The binder covers a patch of UPF0235 protein EDD80_10818, a bacterial target, where two helical stretches, their neighboring loops and a little strand meet. The patch is largely hydrophobic, with a few charged and polar groups.

Target sequence: MIQPHAEGVILFLHIQPGASTTEVAGLYGDSLKIRVHAPPVDGKANKALLDFLTKLFDVPRSRVQLLKGETGRKKSVLIRGISLPAAKAVLPEK

Starting nanobody: QVQLVESGGGLVQPGGSLRLSCAASRSSISGYPAGWYRQAPGKERESVASHSSSGYTFYADSVKGRFTISRDNAKNTVYLQMNSLKPEDTAVYYCTTIRKTDEERSWGQGTQVTVSS

Co-folded model of the target and the binder:
């Protein structure tokens, strides 16, 4: 779900587009499941996802970067300027 | 740095309710996640509820629908409303927070909750 990075953390996500609201939907295997309120056009869903993550982690948009999964439902995102323990504290725990 | 003090614990019968408070001082918690953990005798400390600075809440499955976390940033305080209490909720309840660059959580001293007939 989450790994350390030199500048912060990397999230591993499973995205469900076309939802009525954008929200954390729990855990899905080793990934964080996120419902995204956006049409199933990857560019729009990606923007909605990154905007949501800036609010969830309370970090500037410039600290949130899509690393992998430009298309498709499996994505990885870098969040800069946050420690691994602090990032885990924002997420649901198992 | 931040100092957390819990209150509101006590002895209650099954089915009863308690409201825990966590007063923070020396630093604001409004920009950081805050939450409640508990530890029963002989068990590991476990997450009960958490509240992001942006208002997202998460609950352990064992307390969903019965417990509600909230915060009042003006009072620098986090709350846990516990309803429909069960004997298995008996534990010391700890308030916790973590700043973005902290490598460890900050913890309160804990407040005892005992649910017994």
């Amino acid at each position: 779900m989450i790994q350390p990075h030199a500048e912060g953390v990397i999230l591993f996500l499973h995205i469900q587009p076309g939802a009525s609201t954008t929200e954390v939907a729990g855990l899905y295997g080793d990934s964080l499941k996120i419902r995204v309120h956006a049409p199933p056009v990857d560019g729009k869903a990606n923007k909605a996802l990154l905007d949501f993550l800036t609010k969830l982690f309370d970090v500037p948009r410039s600290r949130v970067q899509l690393l992998k999964g430009e298309t498709g439902r499996k994505k990885s995102v870098l969040i800069r300027g946050i420690s691994l323990p602090a990032a885990k504290a924002v997420l649901p725990e198992k | 740095q931040v100092q957390l003090v819990e209150s509101g614990g006590g002895l209650v019968q099954p089915g009863g309710s308690l409201r825990l408070s966590c007063a923070a001082s020396r630093s604001s918690i409004s920009g950081y996640p805050a939450g409640w953990y508990r530890q029963a005798p002989g068990k590991e400390r476990e997450s009960v509820a958490s509240h992001s600075s942006s208002g997202y809440t998460f609950y352990a499955d064992s307390v969903k629908g019965r417990f509600t976390i909230s915060r009042d940033n003006a009072k620098n305080t986090v709350y846990l409303q516990m309803n429909s209490l069960k004997p298995e909720d008996t534990a010391v309840y700890y308030c916790t927070t973590i700043r973005k660059t902290d490598e460890e959580r900050s913890w309160g001293q804990g407040t005892q909750v005992t649910v017994s007939s």

The target's helices supply F52, K55 and L56, along with P85, A86, A89 and V90. Its loops add S83 and the acidic D58 and E93. All structures and binding effects here come from computation, and none has been measured. Each mutant is built on the best design so far, called the template, and compared with it.

## Mutant 1: F58I

Binder F58, in CDR2, rests against target V24, L91 and P92. The predicted effect of F58I on binding is downward. The mutant has no reliable modelled placement, so its contacts are unknown. Isoleucine is still hydrophobic, but may not span this surface as the flat ring does. F58 stays.

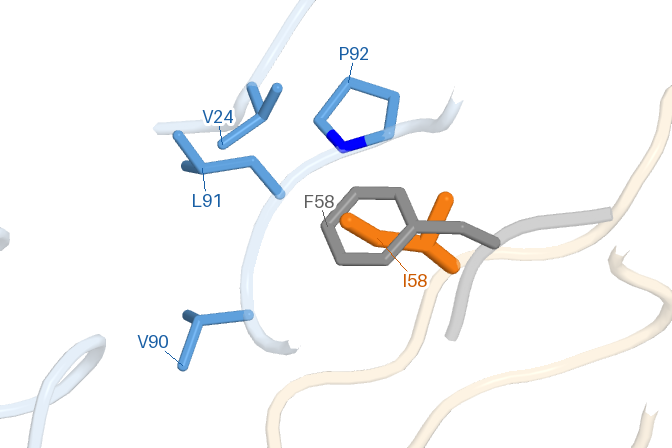
F58I beside target V24, V90, L91 and P92, with the old side chain gray, the new one orange and target residues blue. The close-ups each come from a single predicted structure, whose polar contacts are dashed; a bond that most other predictions lack is treated as absent in the text.

## Mutant 2: K100L

Binder K100, in CDR3, forms a salt bridge with target D58, hydrogen-bonds to its backbone and lies against D58, V59 and I82. Its own backbone bonds to target S83. K100L is predicted to bind far less favorably than the template. No dependable pose emerges, plausibly because leucine can supply neither the charge nor the side-chain hydrogen bond. K100 stays.

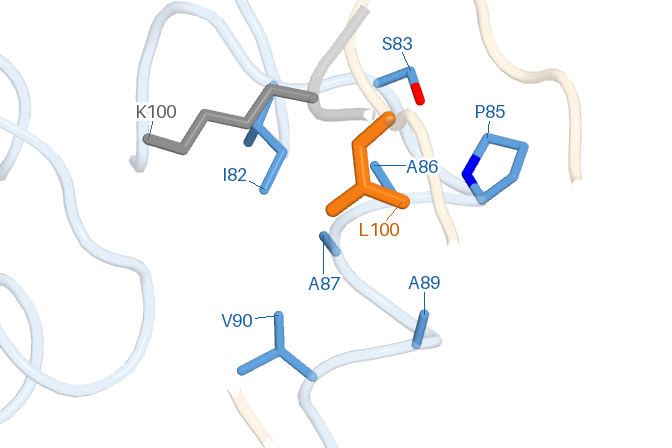
K100L laid onto the template's pose, near target I82, S83, P85 and A86.

## Mutant 3: P33G/F58K

Binder P33, in CDR1, touches target A89 and V90, while F58 covers target V24, L91 and P92. With P33G/F58K, the binder's predicted hold loosens greatly, and its position becomes uncertain. Glycine removes nonpolar surface and lysine brings charge to a hydrophobic spot, so either could be responsible. Both are dropped.

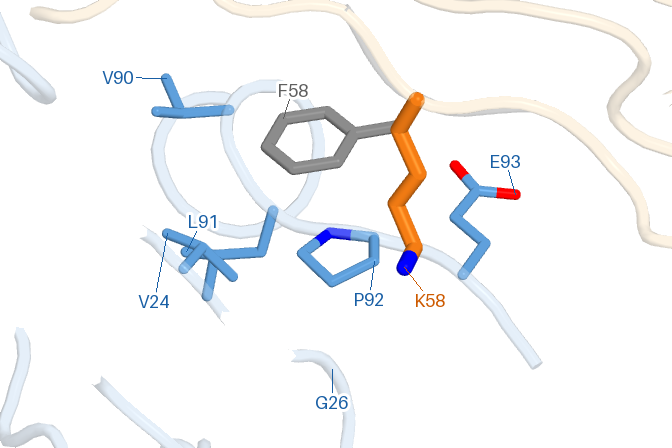
F58K laid onto the template's pose, near target V24, L91, P92 and E93.

## Mutant 4: Y56H

Binder Y56, in CDR2, lies against target F52 and L56. For Y56H, the direction of predicted binding is downward. The complex is too uncertain to read contacts from, but the smaller, more polar histidine ring probably covers these hydrophobic residues less well. The template keeps Y56.

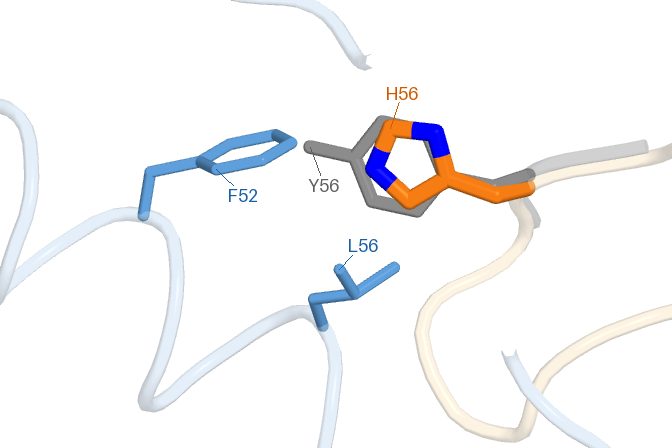
Y56H with target F52 and L56.

## Mutant 5: S52T

Binder S52, in CDR2, only grazes target L56. In simulations of the complex, S52T is predicted to bind more favorably than the template. Threonine now packs against target V90. It keeps the hydroxyl and adds a methyl group, which likely fills a small gap beside the valine. This mutant becomes the template.

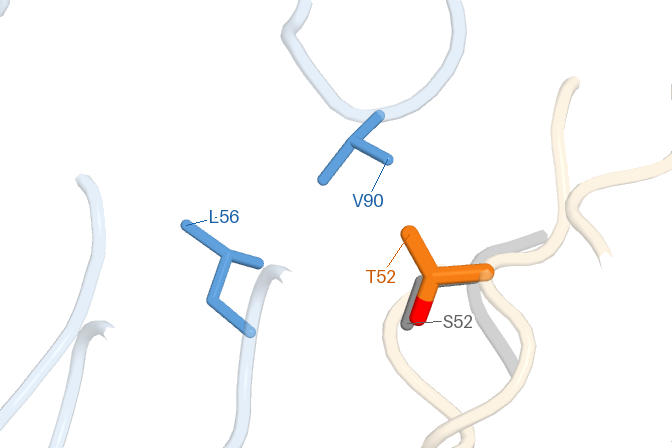
S52T with target L56 and V90.

## Mutant 6: S54T

Binder S54, in CDR2, hydrogen-bonds to the backbone of target K55. With S54T, the modelled hold on the target loosens sharply, and no trustworthy pose is found. Threonine retains a hydroxyl able to make that bond, so the contacts do not explain the loss. The template is unchanged.

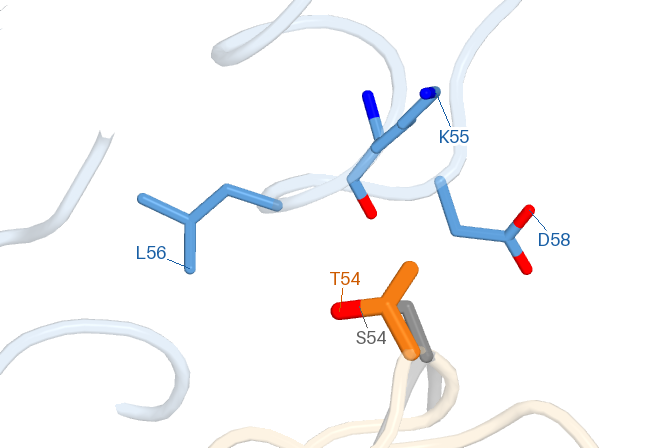
S54T laid onto the template's pose, near target K55, L56 and D58.

## Mutant 7: P33I

In the current template, binder P33 contacts target A89. P33I moves predicted binding upward. Isoleucine reaches target A86, A89 and V90, suggesting that a longer aliphatic side chain suits this helix face of small nonpolar residues. Elsewhere, binder S54 gains contact with target D58, and binder F58 trades target L91 for L56. P33I joins S52T in the template.

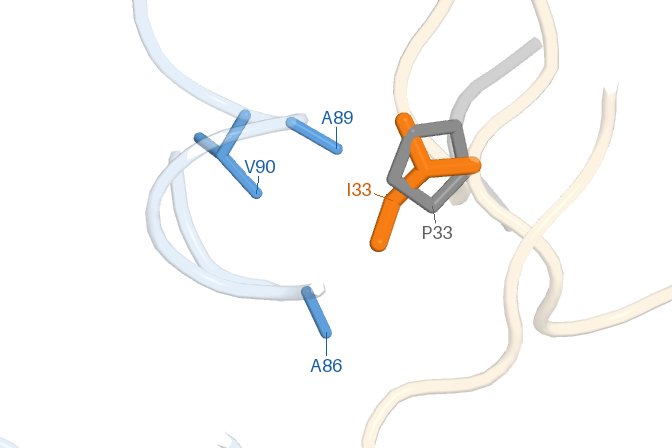
P33I with target A86, A89 and V90.

## Mutant 8: E103D

Binder E103, in CDR3, makes only glancing contact with target S83 and P85. E103D is computed to bind much less favorably than the template, with no well-defined placement. Aspartate keeps the charge and is just one carbon shorter, and the faint original contacts do not account for so large an effect. E103 stays.

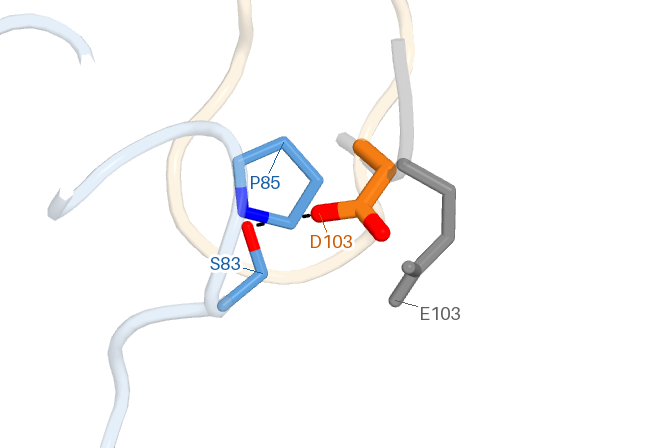
E103D with target S83 and P85.

## Mutant 9: Y56S

Binder Y56 now lies across target F52, K55 and L56. With Y56S, the computed hold weakens greatly. Serine merely brushes L56, which suggests that a hydroxyl cannot replace the ring's broad surface. Binder K100 also loses packing with target D58 and V59, although binder R105 gains contact with target A89. Y56 stays.

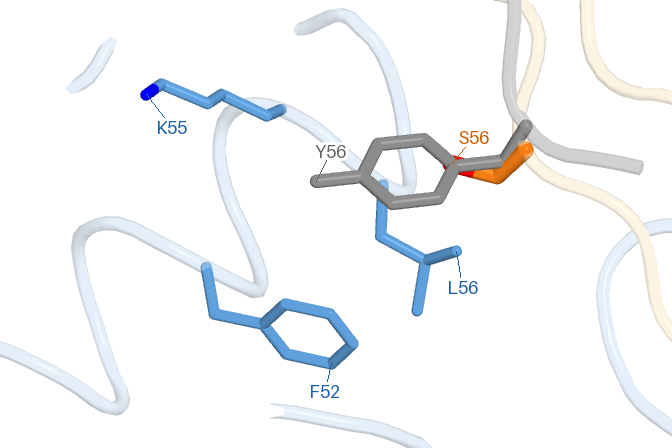
Y56S with target F52, K55 and L56.

## Mutant 10: S50L/K100R

Binder S50, in CDR2, scarcely reaches target A89, while K100 engages target D58, V59, I82 and S83. The predicted effect of S50L/K100R on binding is steeply downward.

L50 meets target V90, but binder I33 loses target A86 and A89, and binder S54 shifts its packing from D58 to K55. R100 keeps I82 and the S83 bonds, yet loses the D58 salt bridge and sits near the like charge of target R63. Crowding by leucine and a misplaced arginine charge are both plausible, and this pair cannot separate them. Neither is kept.

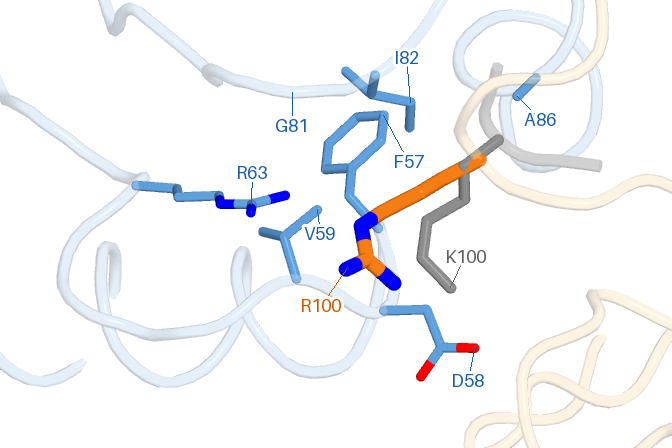
K100R with target D58, V59, R63 and I82.

## Mutant 11: I98L

Binder I98, in CDR3, sits against target P85 and A86. In simulations, I98L is predicted to bind far less favorably than the template. Leucine touches the same residues, but binder K100 loses target V59 and I82, and binder F58 loses target P92. Moving the side chain's branch point may change how the whole binder seats. I98 stays.

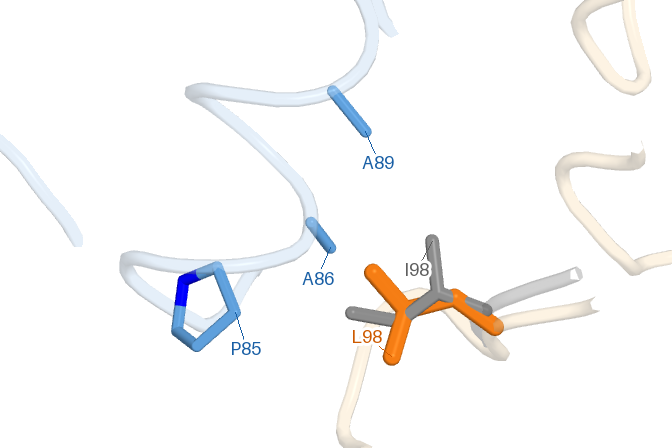
I98L with target P85, A86 and A89.

## Mutant 12: I98P

Proline replaces the same binder isoleucine over target P85 and A86. With I98P, the predicted hold slackens greatly, and no reliable arrangement is found. Proline restricts the backbone and removes its amide hydrogen, so it may distort CDR3 as well as lose isoleucine's fit. The substitution is dropped.

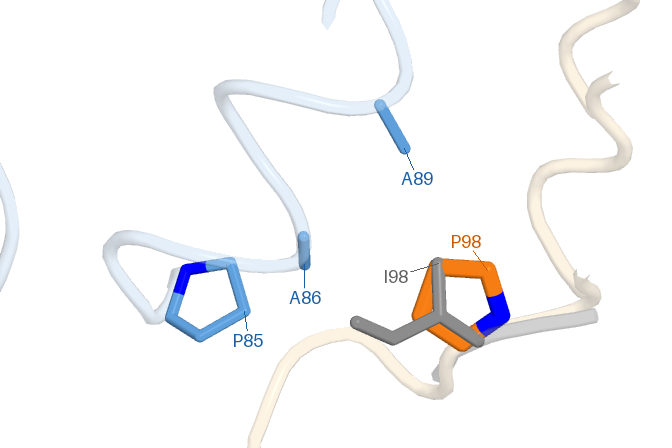
I98P with target P85, A86 and A89.

## Mutant 13: S50V

Binder S50 is in marginal contact with target A89. For S50V, predicted binding shows no clear change. Valine still only skims A89, so its added nonpolar surface apparently finds little to cover. Binder F58 loses target P92 and binder K100 loses target V59, at no evident net cost. The template retains S50.

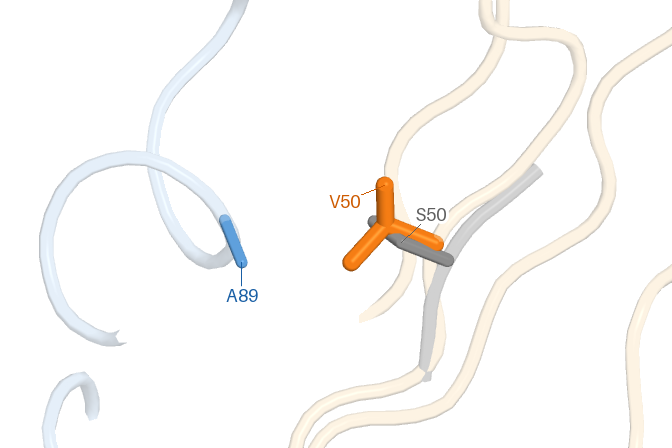
S50V with target A89.

## Mutant 14: Y56K

Binder Y56 spans target F52, K55 and L56. In the modelled complex, Y56K binds much less favorably than the template. Lysine keeps K55 and L56 but misses F52. Binder I33 also loses target A89 and V90, and binder S54 loses its bond to the K55 backbone. A flexible, charged chain seems a poor substitute for the aromatic ring. Y56 stays.

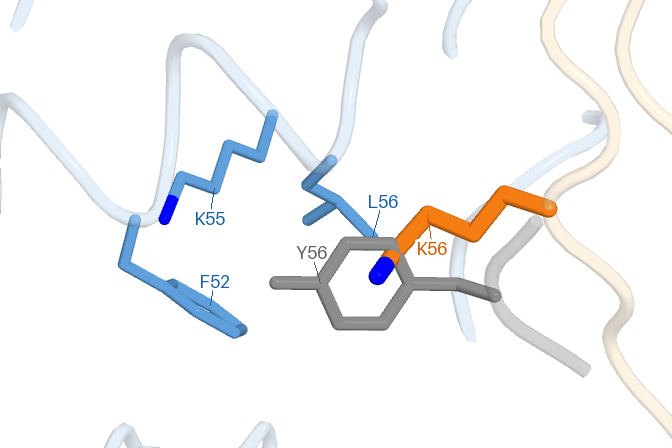
Y56K with target F52, K55 and L56.

## Mutant 15: T52M

Binder T52 rests on target V90. With T52M, the binder's expected hold loosens. Methionine still touches V90, while binder F58 loses target P92. That contact also disappears in the neutral S50V mutant, so it is a weak explanation. The space may simply suit compact threonine better than a long, flexible chain. T52 stays.

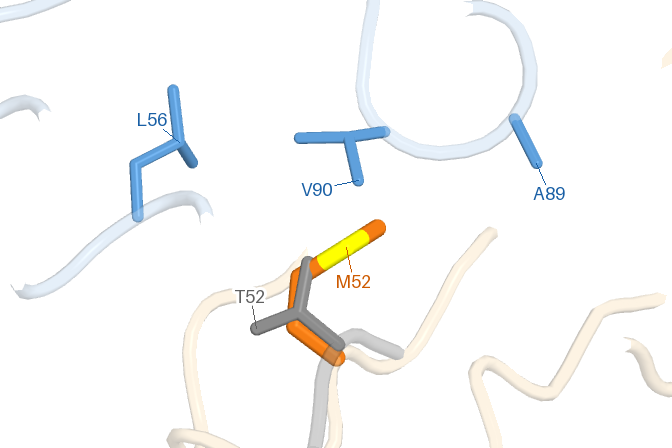
T52M with target L56, A89 and V90.

## Mutant 16: E103L

Leucine replaces binder E103, which lightly brushes target S83 and P85. E103L sends predicted binding sharply downward and leaves the pose unresolved. Together with E103D, this suggests that both the length and the charge of glutamate matter, perhaps for the shape of CDR3. The target contacts offer no explanation. E103 stays.

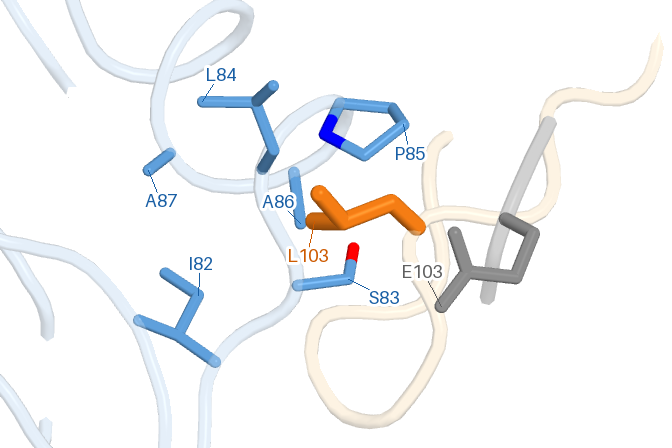
E103L laid onto the template's pose, near target S83, L84, P85 and A86.

## Mutant 17: S28N/S54T

Binder S28, in CDR1, has no consistent target contact. Binder S54 bonds to the backbone of target K55 and touches D58. S28N/S54T is predicted to bind more favorably than the template.

N28 makes no lasting contact either, T54 keeps the serine's interactions, and binder K100 loses target V59, so the contacts do not explain the gain. S54T alone was strongly unfavorable in the prediction made before P33I entered the template. Its effect may depend on I33 or N28, or N28 may supply the benefit itself. Both substitutions pass into the template, with neither credited alone.

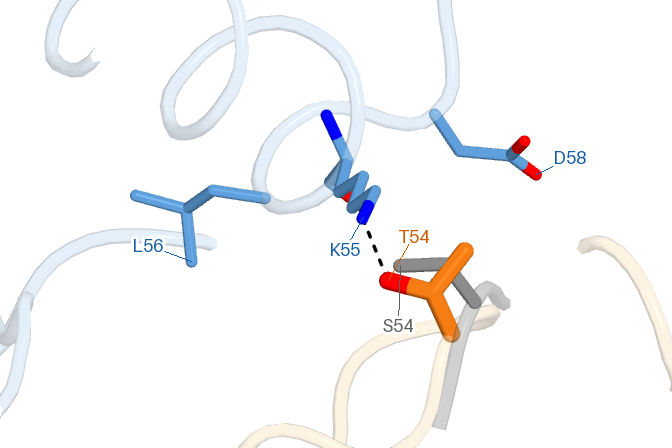
S54T with target K55, L56 and D58.

## Mutant 18: D102Y

Binder D102, in CDR3, hydrogen-bonds through its backbone to target S83. With D102Y, the predicted hold on the target loosens. The backbone bond survives, leaving no contact change to explain the decline. A small, charged residue may suit this part of the loop better than a bulky ring. D102 stays.

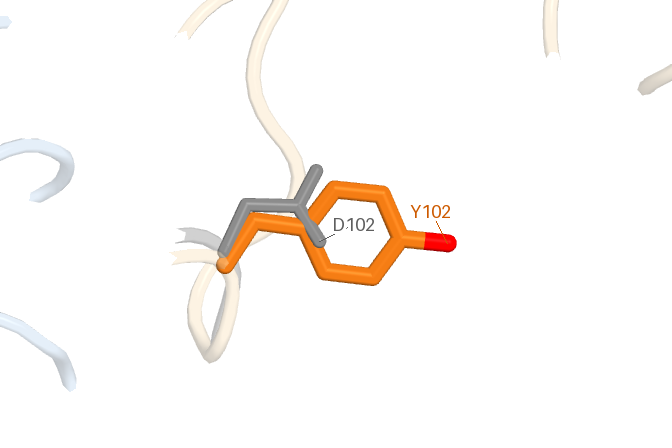
D102Y, with no target residue close enough to be drawn.

## What the predictions favor

The best design is mutant 17, which carries S28N/P33I/S52T/S54T relative to the start. It is predicted to bind far more favorably than the starting nanobody, and its interface is modelled with moderate confidence.

Final sequence: QVQLVESGGGLVQPGGSLRLSCAASRSNISGYIAGWYRQAPGKERESVASHTSTGYTFYADSVKGRFTISRDNAKNTVYLQMNSLKPEDTAVYYCTTIRKTDEERSWGQGTQVTVSS

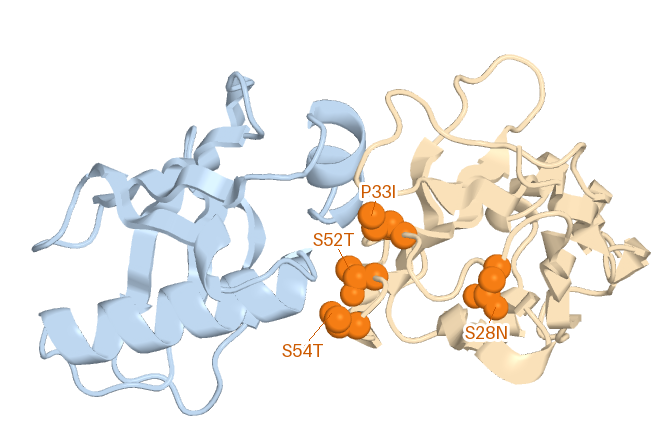
The whole final complex, with the target pale blue, the binder pale orange and the side chains of S28N/P33I/S52T/S54T as orange spheres.

The predictions favor closely fitted nonpolar groups over the target helix bearing P85, A86, A89 and V90. On the binder, that means isoleucine at 33 and 98 and threonine at 52, all branched next to the backbone. Large aromatic rings are favored alongside them, with binder Y56 over target F52, K55 and L56, and binder F58 over target V24, L56 and P92.

The favored polar anchor is binder K100, which pairs with target D58, while the backbone at binder 100 and 102 bonds to target S83. In the final model, binder T54 bonds to the target K55 backbone, and the untested binder residues S53 and Y37 bond to target D58 and E93, respectively. Threonine at 54 is supported only in the company of N28 and I33. Binder D102 and E103 are best retained, although their side chains make little contact.

The predictions argue against shrinking the rings at binder 56 and 58 or replacing them with charged chains, removing the charge at 100, lengthening 52 to methionine, or putting proline at 98. Enlarging 50 shows no benefit. Chemical similarity is a poor guide on this target, since even I98L and E103D carry large predicted costs.